# Nanobody design against a Burkholderia acyl carrier protein

Target, an acyl carrier protein family member from an unclassified Burkholderia (possibly a single domain of it): MENGIAEKNAFVAKVIGILEHIMAHKELDIHIEPDTPLFDSRILDSVTFVEFITALEVELDVSVPDQKMSTQFFATPAHIGEHFGN

Starting nanobody (VHH): QVQLVESGGGLVQAGDSLTLSCAASGRRFRHMAKGWFRQHPGKEREFVASIGLFGDITYYADSVKGRFTISRDDVKNMVYLQMNSLKPEDTAVYYCAAAWSLRPVTRPEEYDYWGQGTQVTVSS

The predicted pose of the binder on its target:
């Protein structure tokens, strides 16, 4: 359990790092926390969601099936960790 | 905009160690992959080392593997190249570079920003 929690926290930190990378490339220097609401805050939208999914799959070796490509699974970095992290 | 300034070059003897530093101006630097390249007299720039966004993945040219170590300090907005067991063939101008990539990249055309270079001379 404790090893799984540490691995999930490391996964969530990398998720945040990818999101901040995408925002910084767009010249937005924002701070993202595990509970940051990604769609309400406009961090994820139709364009950045595609960029993020690509990076998530490539960099973190995650598979995102079509039925999980919805806002409920990507609401916060913590939610992403719950649904896709180990 | 990111600007990169190398420092720490100089004249040393074979077998010596040297640390190169690269200072960045710009808050976006910490969100980029970093690399070191070098240029021998009359030659094209060649890859030395690179480090990805998260710092956990690194690549090295075969000629420096085991002797050189790349590292990054995103709080200080710095990237470093520790050079040990220097050889006369390490003599070159060393360039710091940054790329909009999550992964470390090894080809110079993949890098978006470049420093001015610092000379390293290793006498035999």

The site is a helical stretch of the target from K14 to H25, together with loop residue D29 and E59 on another helix. In the starting model, the nanobody's CDR1 lies near target E20, H21, A24 and D29. CDR2 covers target K14, G17, I18 and H21, while CDR3 meets target I18, H21, A24, H25 and E59.

All structures and outcomes here are computed, so any effect on binding is a plausible prediction and not a measurement. Numbering runs sequentially along each chain, without an antibody scheme. Replacements are always in the nanobody, and each round builds on the running best, initially the starting design.

## Round 1: R28H/F54T

R28H/F54T scores far below the running best. In CDR1, R28 hydrogen-bonds to the backbone of target A24, and in CDR2, F54 rests against target K14, G17 and I18. The variant has no reliable placement on the target, so its contacts are unknown. Histidine has less reach than arginine and threonine covers much less surface than phenylalanine, so either replacement could be responsible.

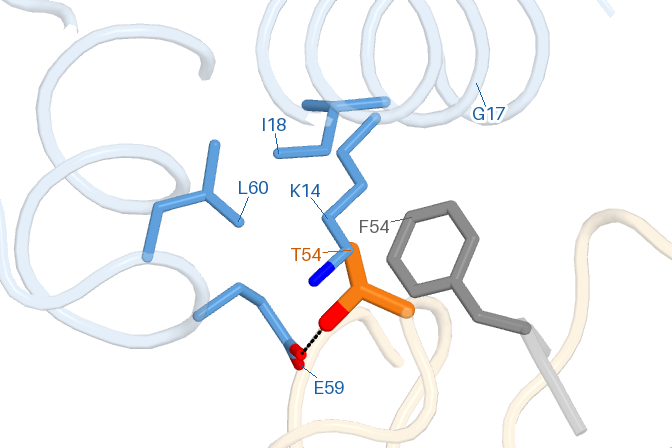
F54T near target K14, G17, I18, E59 and L60, with the old side chain in gray, the new one in orange and target residues in blue. Throughout, dashed lines are the polar contacts of just the one model drawn; a bond that most other predictions lack is treated as absent in the text.

## Round 2: W100Y/L102V

With W100Y/L102V in CDR3, the design scores far below the running best. W100 lies against target A24 and H25, and L102 against target I18, H21 and E59. Both replacements shrink the side chain and may leave gaps, but the modelled complex is too uncertain to show this or to separate their effects.

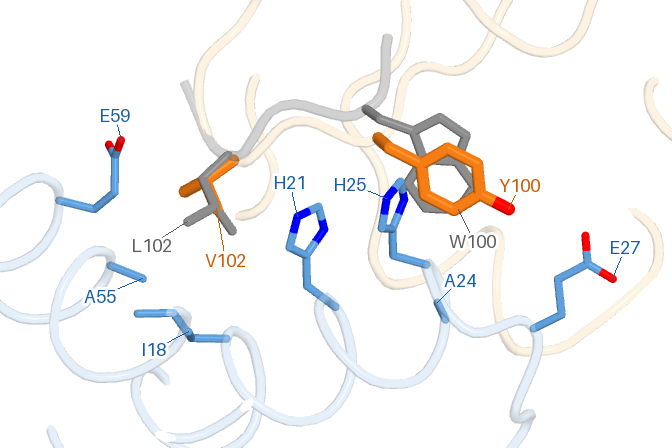
W100Y/L102V with target I18, H21, A24, H25, E27, A55 and E59.

## Round 3: D56I

D56I alone scores far below the running best. D56, in CDR2, forms a salt bridge with target K14, which isoleucine cannot do. The variant no longer docks convincingly, suggesting that this charge pair helps hold the loop on the helix.

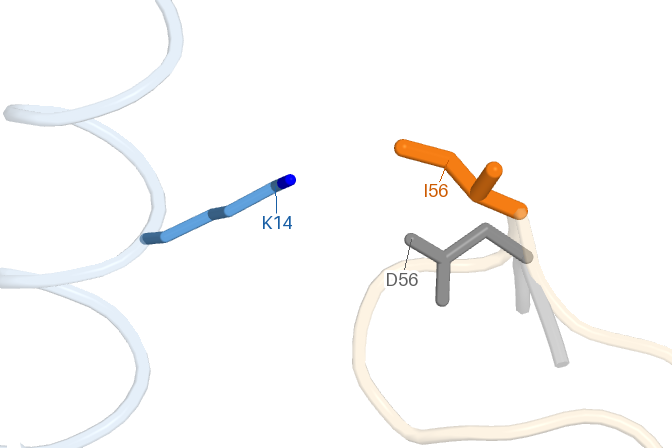
D56I beside target K14.

## Round 4: F54Y

F54Y scores far below the running best. The replacement adds only a hydroxyl to the ring that sits on target K14, G17 and I18, yet no dependable pose results. The hydroxyl may lack room or a hydrogen-bonding partner on this largely nonpolar patch.

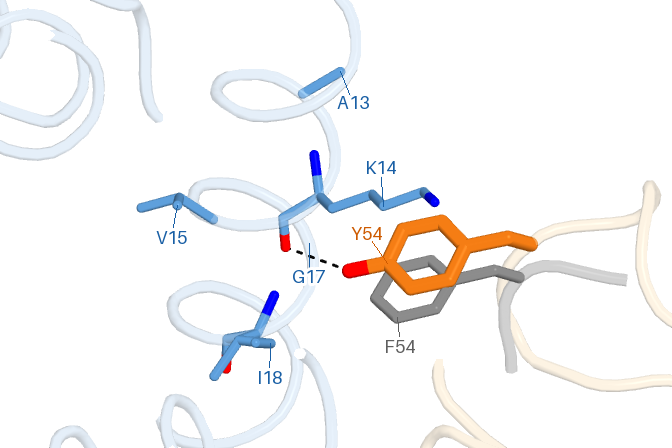
F54Y with target A13, K14, V15, G17 and I18.

## Round 5: R27G/L102W

The pair R27G/L102W scores far below the running best. Glycine removes the CDR1 side chain that touches and ion-pairs with target D29, while tryptophan brings a much larger group to the space beside target I18, H21 and E59. Lost contact and crowding are both possible causes, and the variant's placement is too doubtful to tell them apart.

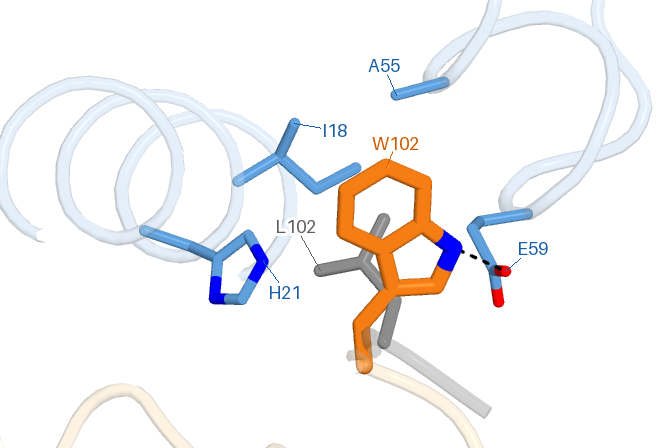
L102W among target I18, H21, A55 and E59.

## Round 6: R27I

R27I scores above the running best and takes its place. Isoleucine still touches target D29 but gives up arginine's salt bridge, so that charge pair appears dispensable. Exposed salt bridges often contribute little because water competes for both partners, although the contacts themselves do not explain the gain.

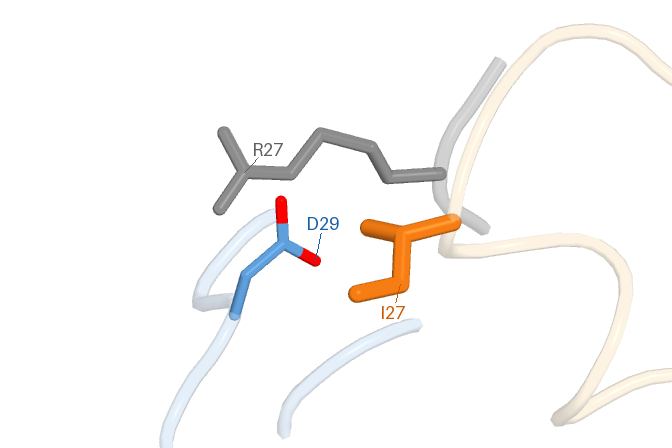
R27I beside target D29.

## Round 7: F54Y

Made on the design that now carries I27, F54Y again scores far below the running best. Phenylalanine's contact with target K14, G17 and I18 gives way to an uncertain pose. The same result in both backgrounds supports the idea that this patch prefers a ring without a polar tip.

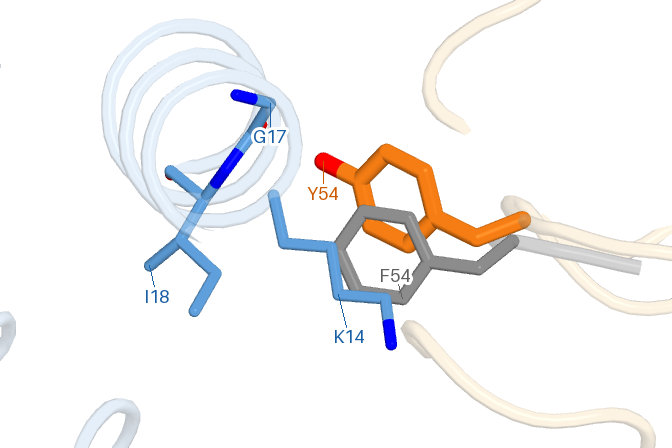
F54Y against target K14, G17 and I18.

## Round 8: W100Q

The W100Q variant scores far below the running best. Tryptophan offers a broad, flat face to target A24 and H25, whereas glutamine is narrow, flexible and polar. No trustworthy complex is predicted, probably because that covering surface is gone.

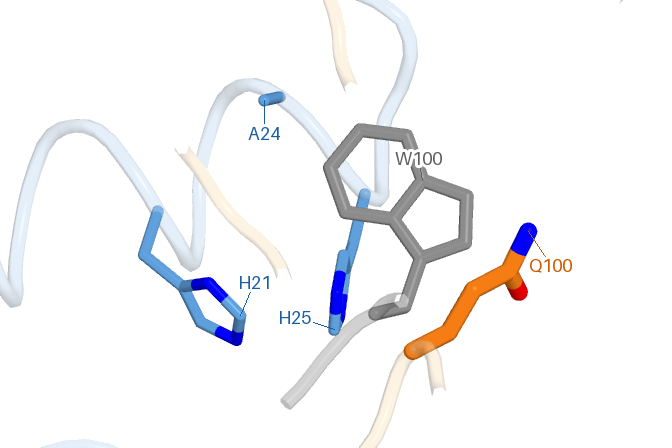
W100Q with target H21, A24 and H25.

## Round 9: L53A/L102R

Together, L53A/L102R score far below the running best. L53 in CDR2 and L102 in CDR3 both touch target H21, and L102 also meets target I18 and E59. Alanine shortens the first side chain, and arginine brings a charge near the hydrophobic target I18. Arginine could in principle pair with target E59, but the variant finds no clear pose, and neither replacement can be singled out.

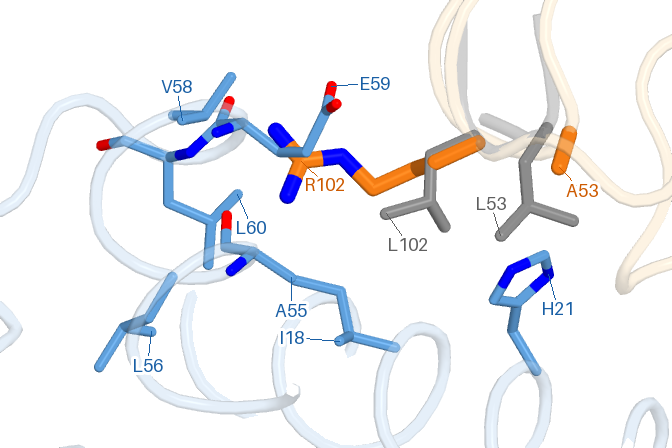
L53A/L102R laid onto the earlier design's pose, with target I18, H21, A55, L56, V58, E59 and L60.

## Round 10: D56Q

D56Q scores far below the running best. Glutamine can hydrogen-bond but lacks the charge behind the salt bridge to target K14, and the docking becomes unreliable. Since a polar and a nonpolar neutral residue both fare poorly here, the negative charge is probably what matters.

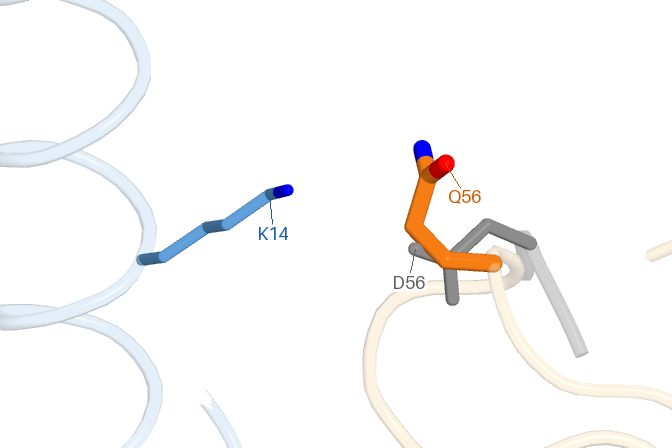
D56Q beside target K14.

## Round 11: I27N/F54Y

Combining I27N/F54Y gives a design that scores far below the running best. I27 touches target D29 and F54 covers target K14, G17 and I18, but the new side chains cannot be placed with confidence. F54Y produces such a drop unaided, so this round says little about asparagine at position 27.

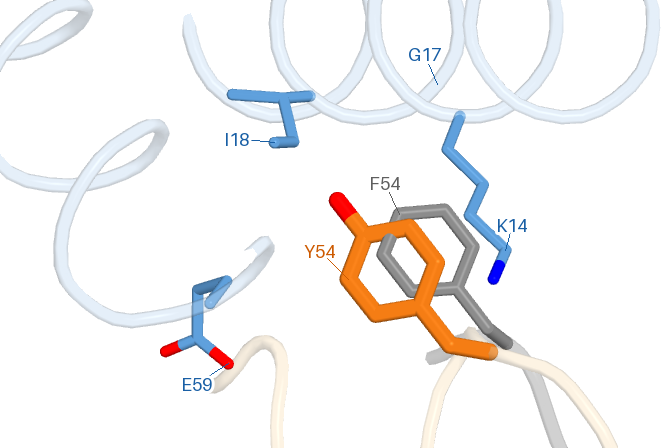
F54Y with target K14, G17, I18 and E59.

## Round 12: R103Y

R103Y, in CDR3, scores far below the running best. In that design, R103 lies against target E59, forms a salt bridge with it and hydrogen-bonds to the backbone of target V58. Tyrosine has neither the charge nor the flexible reach of arginine, which may be why the variant lacks a credible pose.

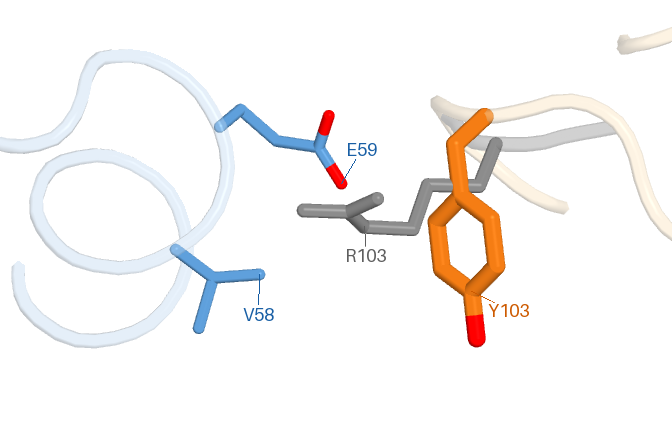
R103Y near target V58 and E59.

## Round 13: R28K/L102Y

R28K/L102Y scores above the running best, and both replacements are carried forward. R28 rested on target A24, whereas K28 lies against target E27 and forms a salt bridge with it. Y102 keeps leucine's contacts with target I18, H21 and E59 and extends to target A55. Elsewhere, nanobody W100 gains contact with target H21, and R103 stops packing against target E59.

The new charge pair and the fuller fit of the tyrosine ring are both plausible sources of the gain, and no variant isolates either one.

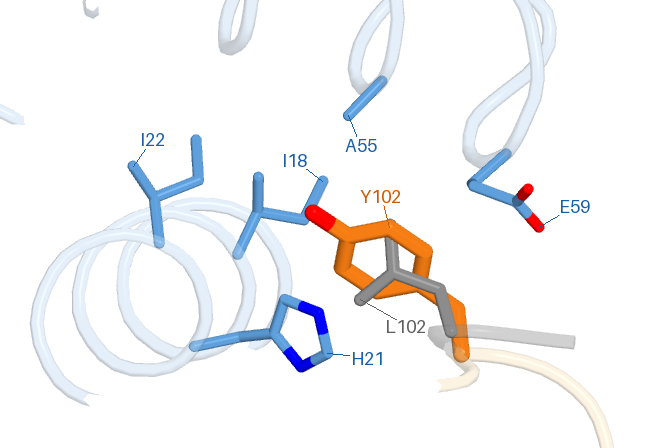
L102Y among target I18, H21, I22, A55 and E59.

## Round 14: L53F/Y102N

With L53F/Y102N, the design scores far below the running best. Phenylalanine adds bulk where L53 meets target H21, and asparagine removes the ring lying on target I18, H21, A55 and E59. The predicted arrangement is unreliable, and this pair cannot show whether position 53 tolerates a ring.

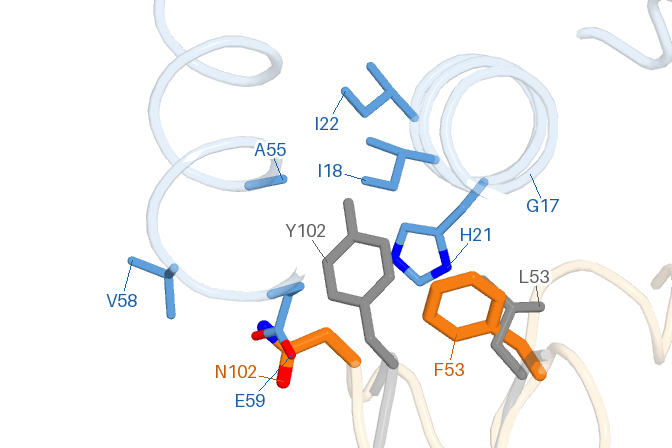
L53F/Y102N laid onto the earlier design's pose, with target G17, I18, H21, I22, A55, V58 and E59.

## Round 15: Y102K

Y102K scores far below the running best. Lysine might seem a natural partner for target E59, but tyrosine also covers target I18, H21 and A55, and the variant does not settle into a clear pose. This spot seems to need nonpolar bulk more than a complementary charge.

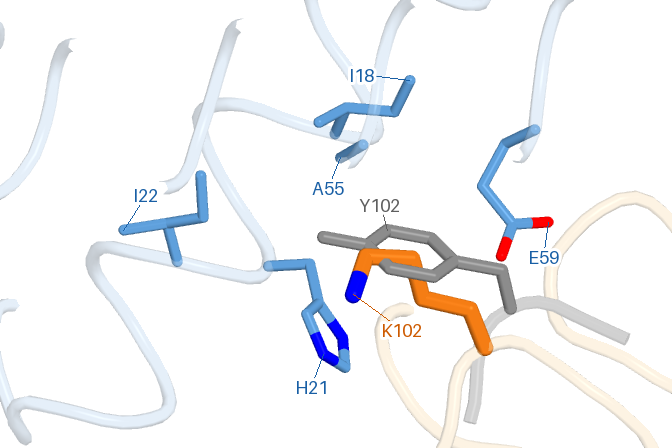
Y102K among target I18, H21, I22, A55 and E59.

## Round 16: Y102N

By itself, Y102N scores far below the running best and has no dependable pose. A short polar side chain presumably cannot fill the space between target I18, H21, A55 and E59. This replacement is enough to account for round 14, leaving the effect of L53F unknown.

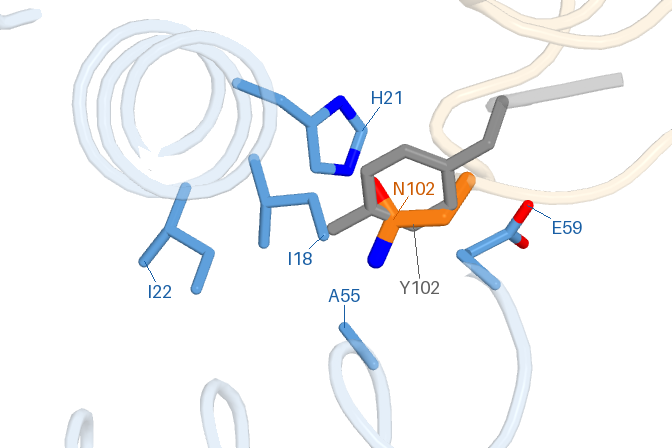
Y102N among target I18, H21, I22, A55 and E59.

## Round 17: I27F

I27F scores far above the running best and is kept. Isoleucine touches only target D29, while phenylalanine spreads across target A24, E27, L28 and D29, where the helix gives way to a loop. The broad ring probably buries nonpolar surface that isoleucine cannot reach.

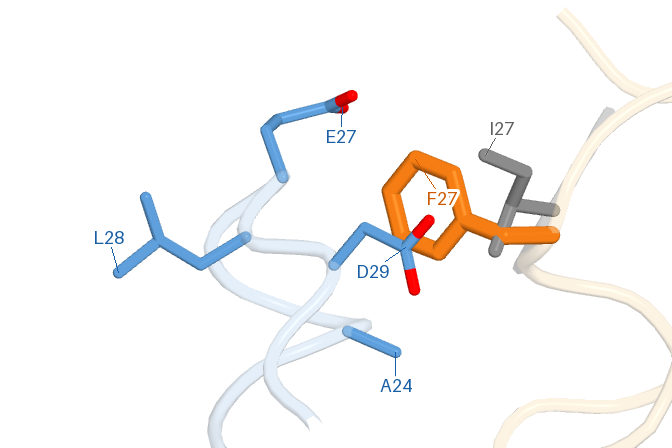
I27F against target A24, E27, L28 and D29.

## Round 18: F27R

F27R, which restores the starting residue, scores below the running best. Arginine regains the salt bridge with target D29 but loses the ring's contacts with target A24, E27 and L28. Nanobody K28 also loses its salt bridge with target E27, while nanobody H31 gains packing against target H21. As in round 6, a hydrophobic residue appears to serve this position better than the charge pair does.

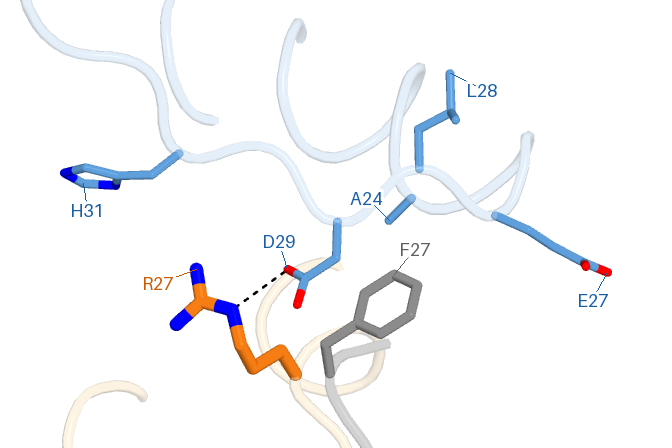
F27R with target A24, E27, L28, D29 and H31.

## The final design

The overall best is the design from round 17, which carries R27F/R28K/L102Y. It scores far above the starting design, and its interface is predicted with confidence.

Final sequence: QVQLVESGGGLVQAGDSLTLSCAASGFKFRHMAKGWFRQHPGKEREFVASIGLFGDITYYADSVKGRFTISRDDVKNMVYLQMNSLKPEDTAVYYCAAAWSYRPVTRPEEYDYWGQGTQVTVSS

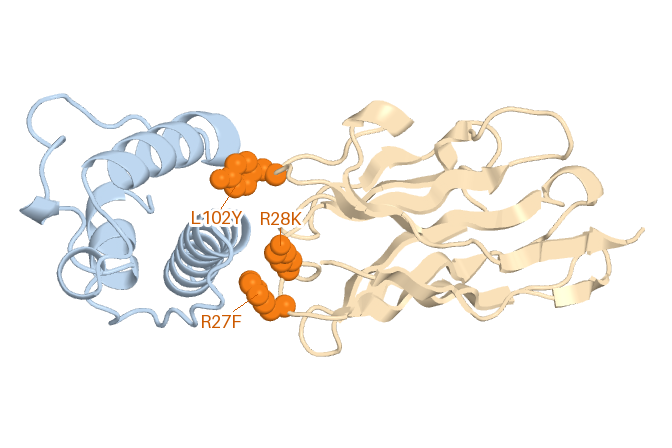
The whole final complex, with the target in pale blue, the nanobody in pale orange and the side chains that differ from the start as orange spheres.

## What this target wants from a binder

The predictions favor large, mostly aromatic side chains along the target helix and the loop after it. On the nanobody, F27 covers target A24, E27, L28 and D29, and F54 ends up on target K14, I18 and L60. W100 covers target A24 and H25, and Y102 sits among target I18, H21, A55 and E59. Between them, nanobody L53 touches target H21, while nanobody H31 rests on target E20 and A24 and makes a backbone hydrogen bond to target H21. Neither of these two is tested alone.

Charge is favored in particular places. An acidic residue at nanobody position 56 pairs with target K14, and K28 pairs with target E27, though its separate contribution is unknown. R103 is the safer choice over tyrosine, even though it is not among the final design's contacts.

The predictions argue against neutralizing D56, adding a hydroxyl to F54, or trading rings for polar side chains, such as glutamine at 100 and lysine or asparagine at 102. At position 27, they favor broad hydrophobic contact over a salt bridge to target D29.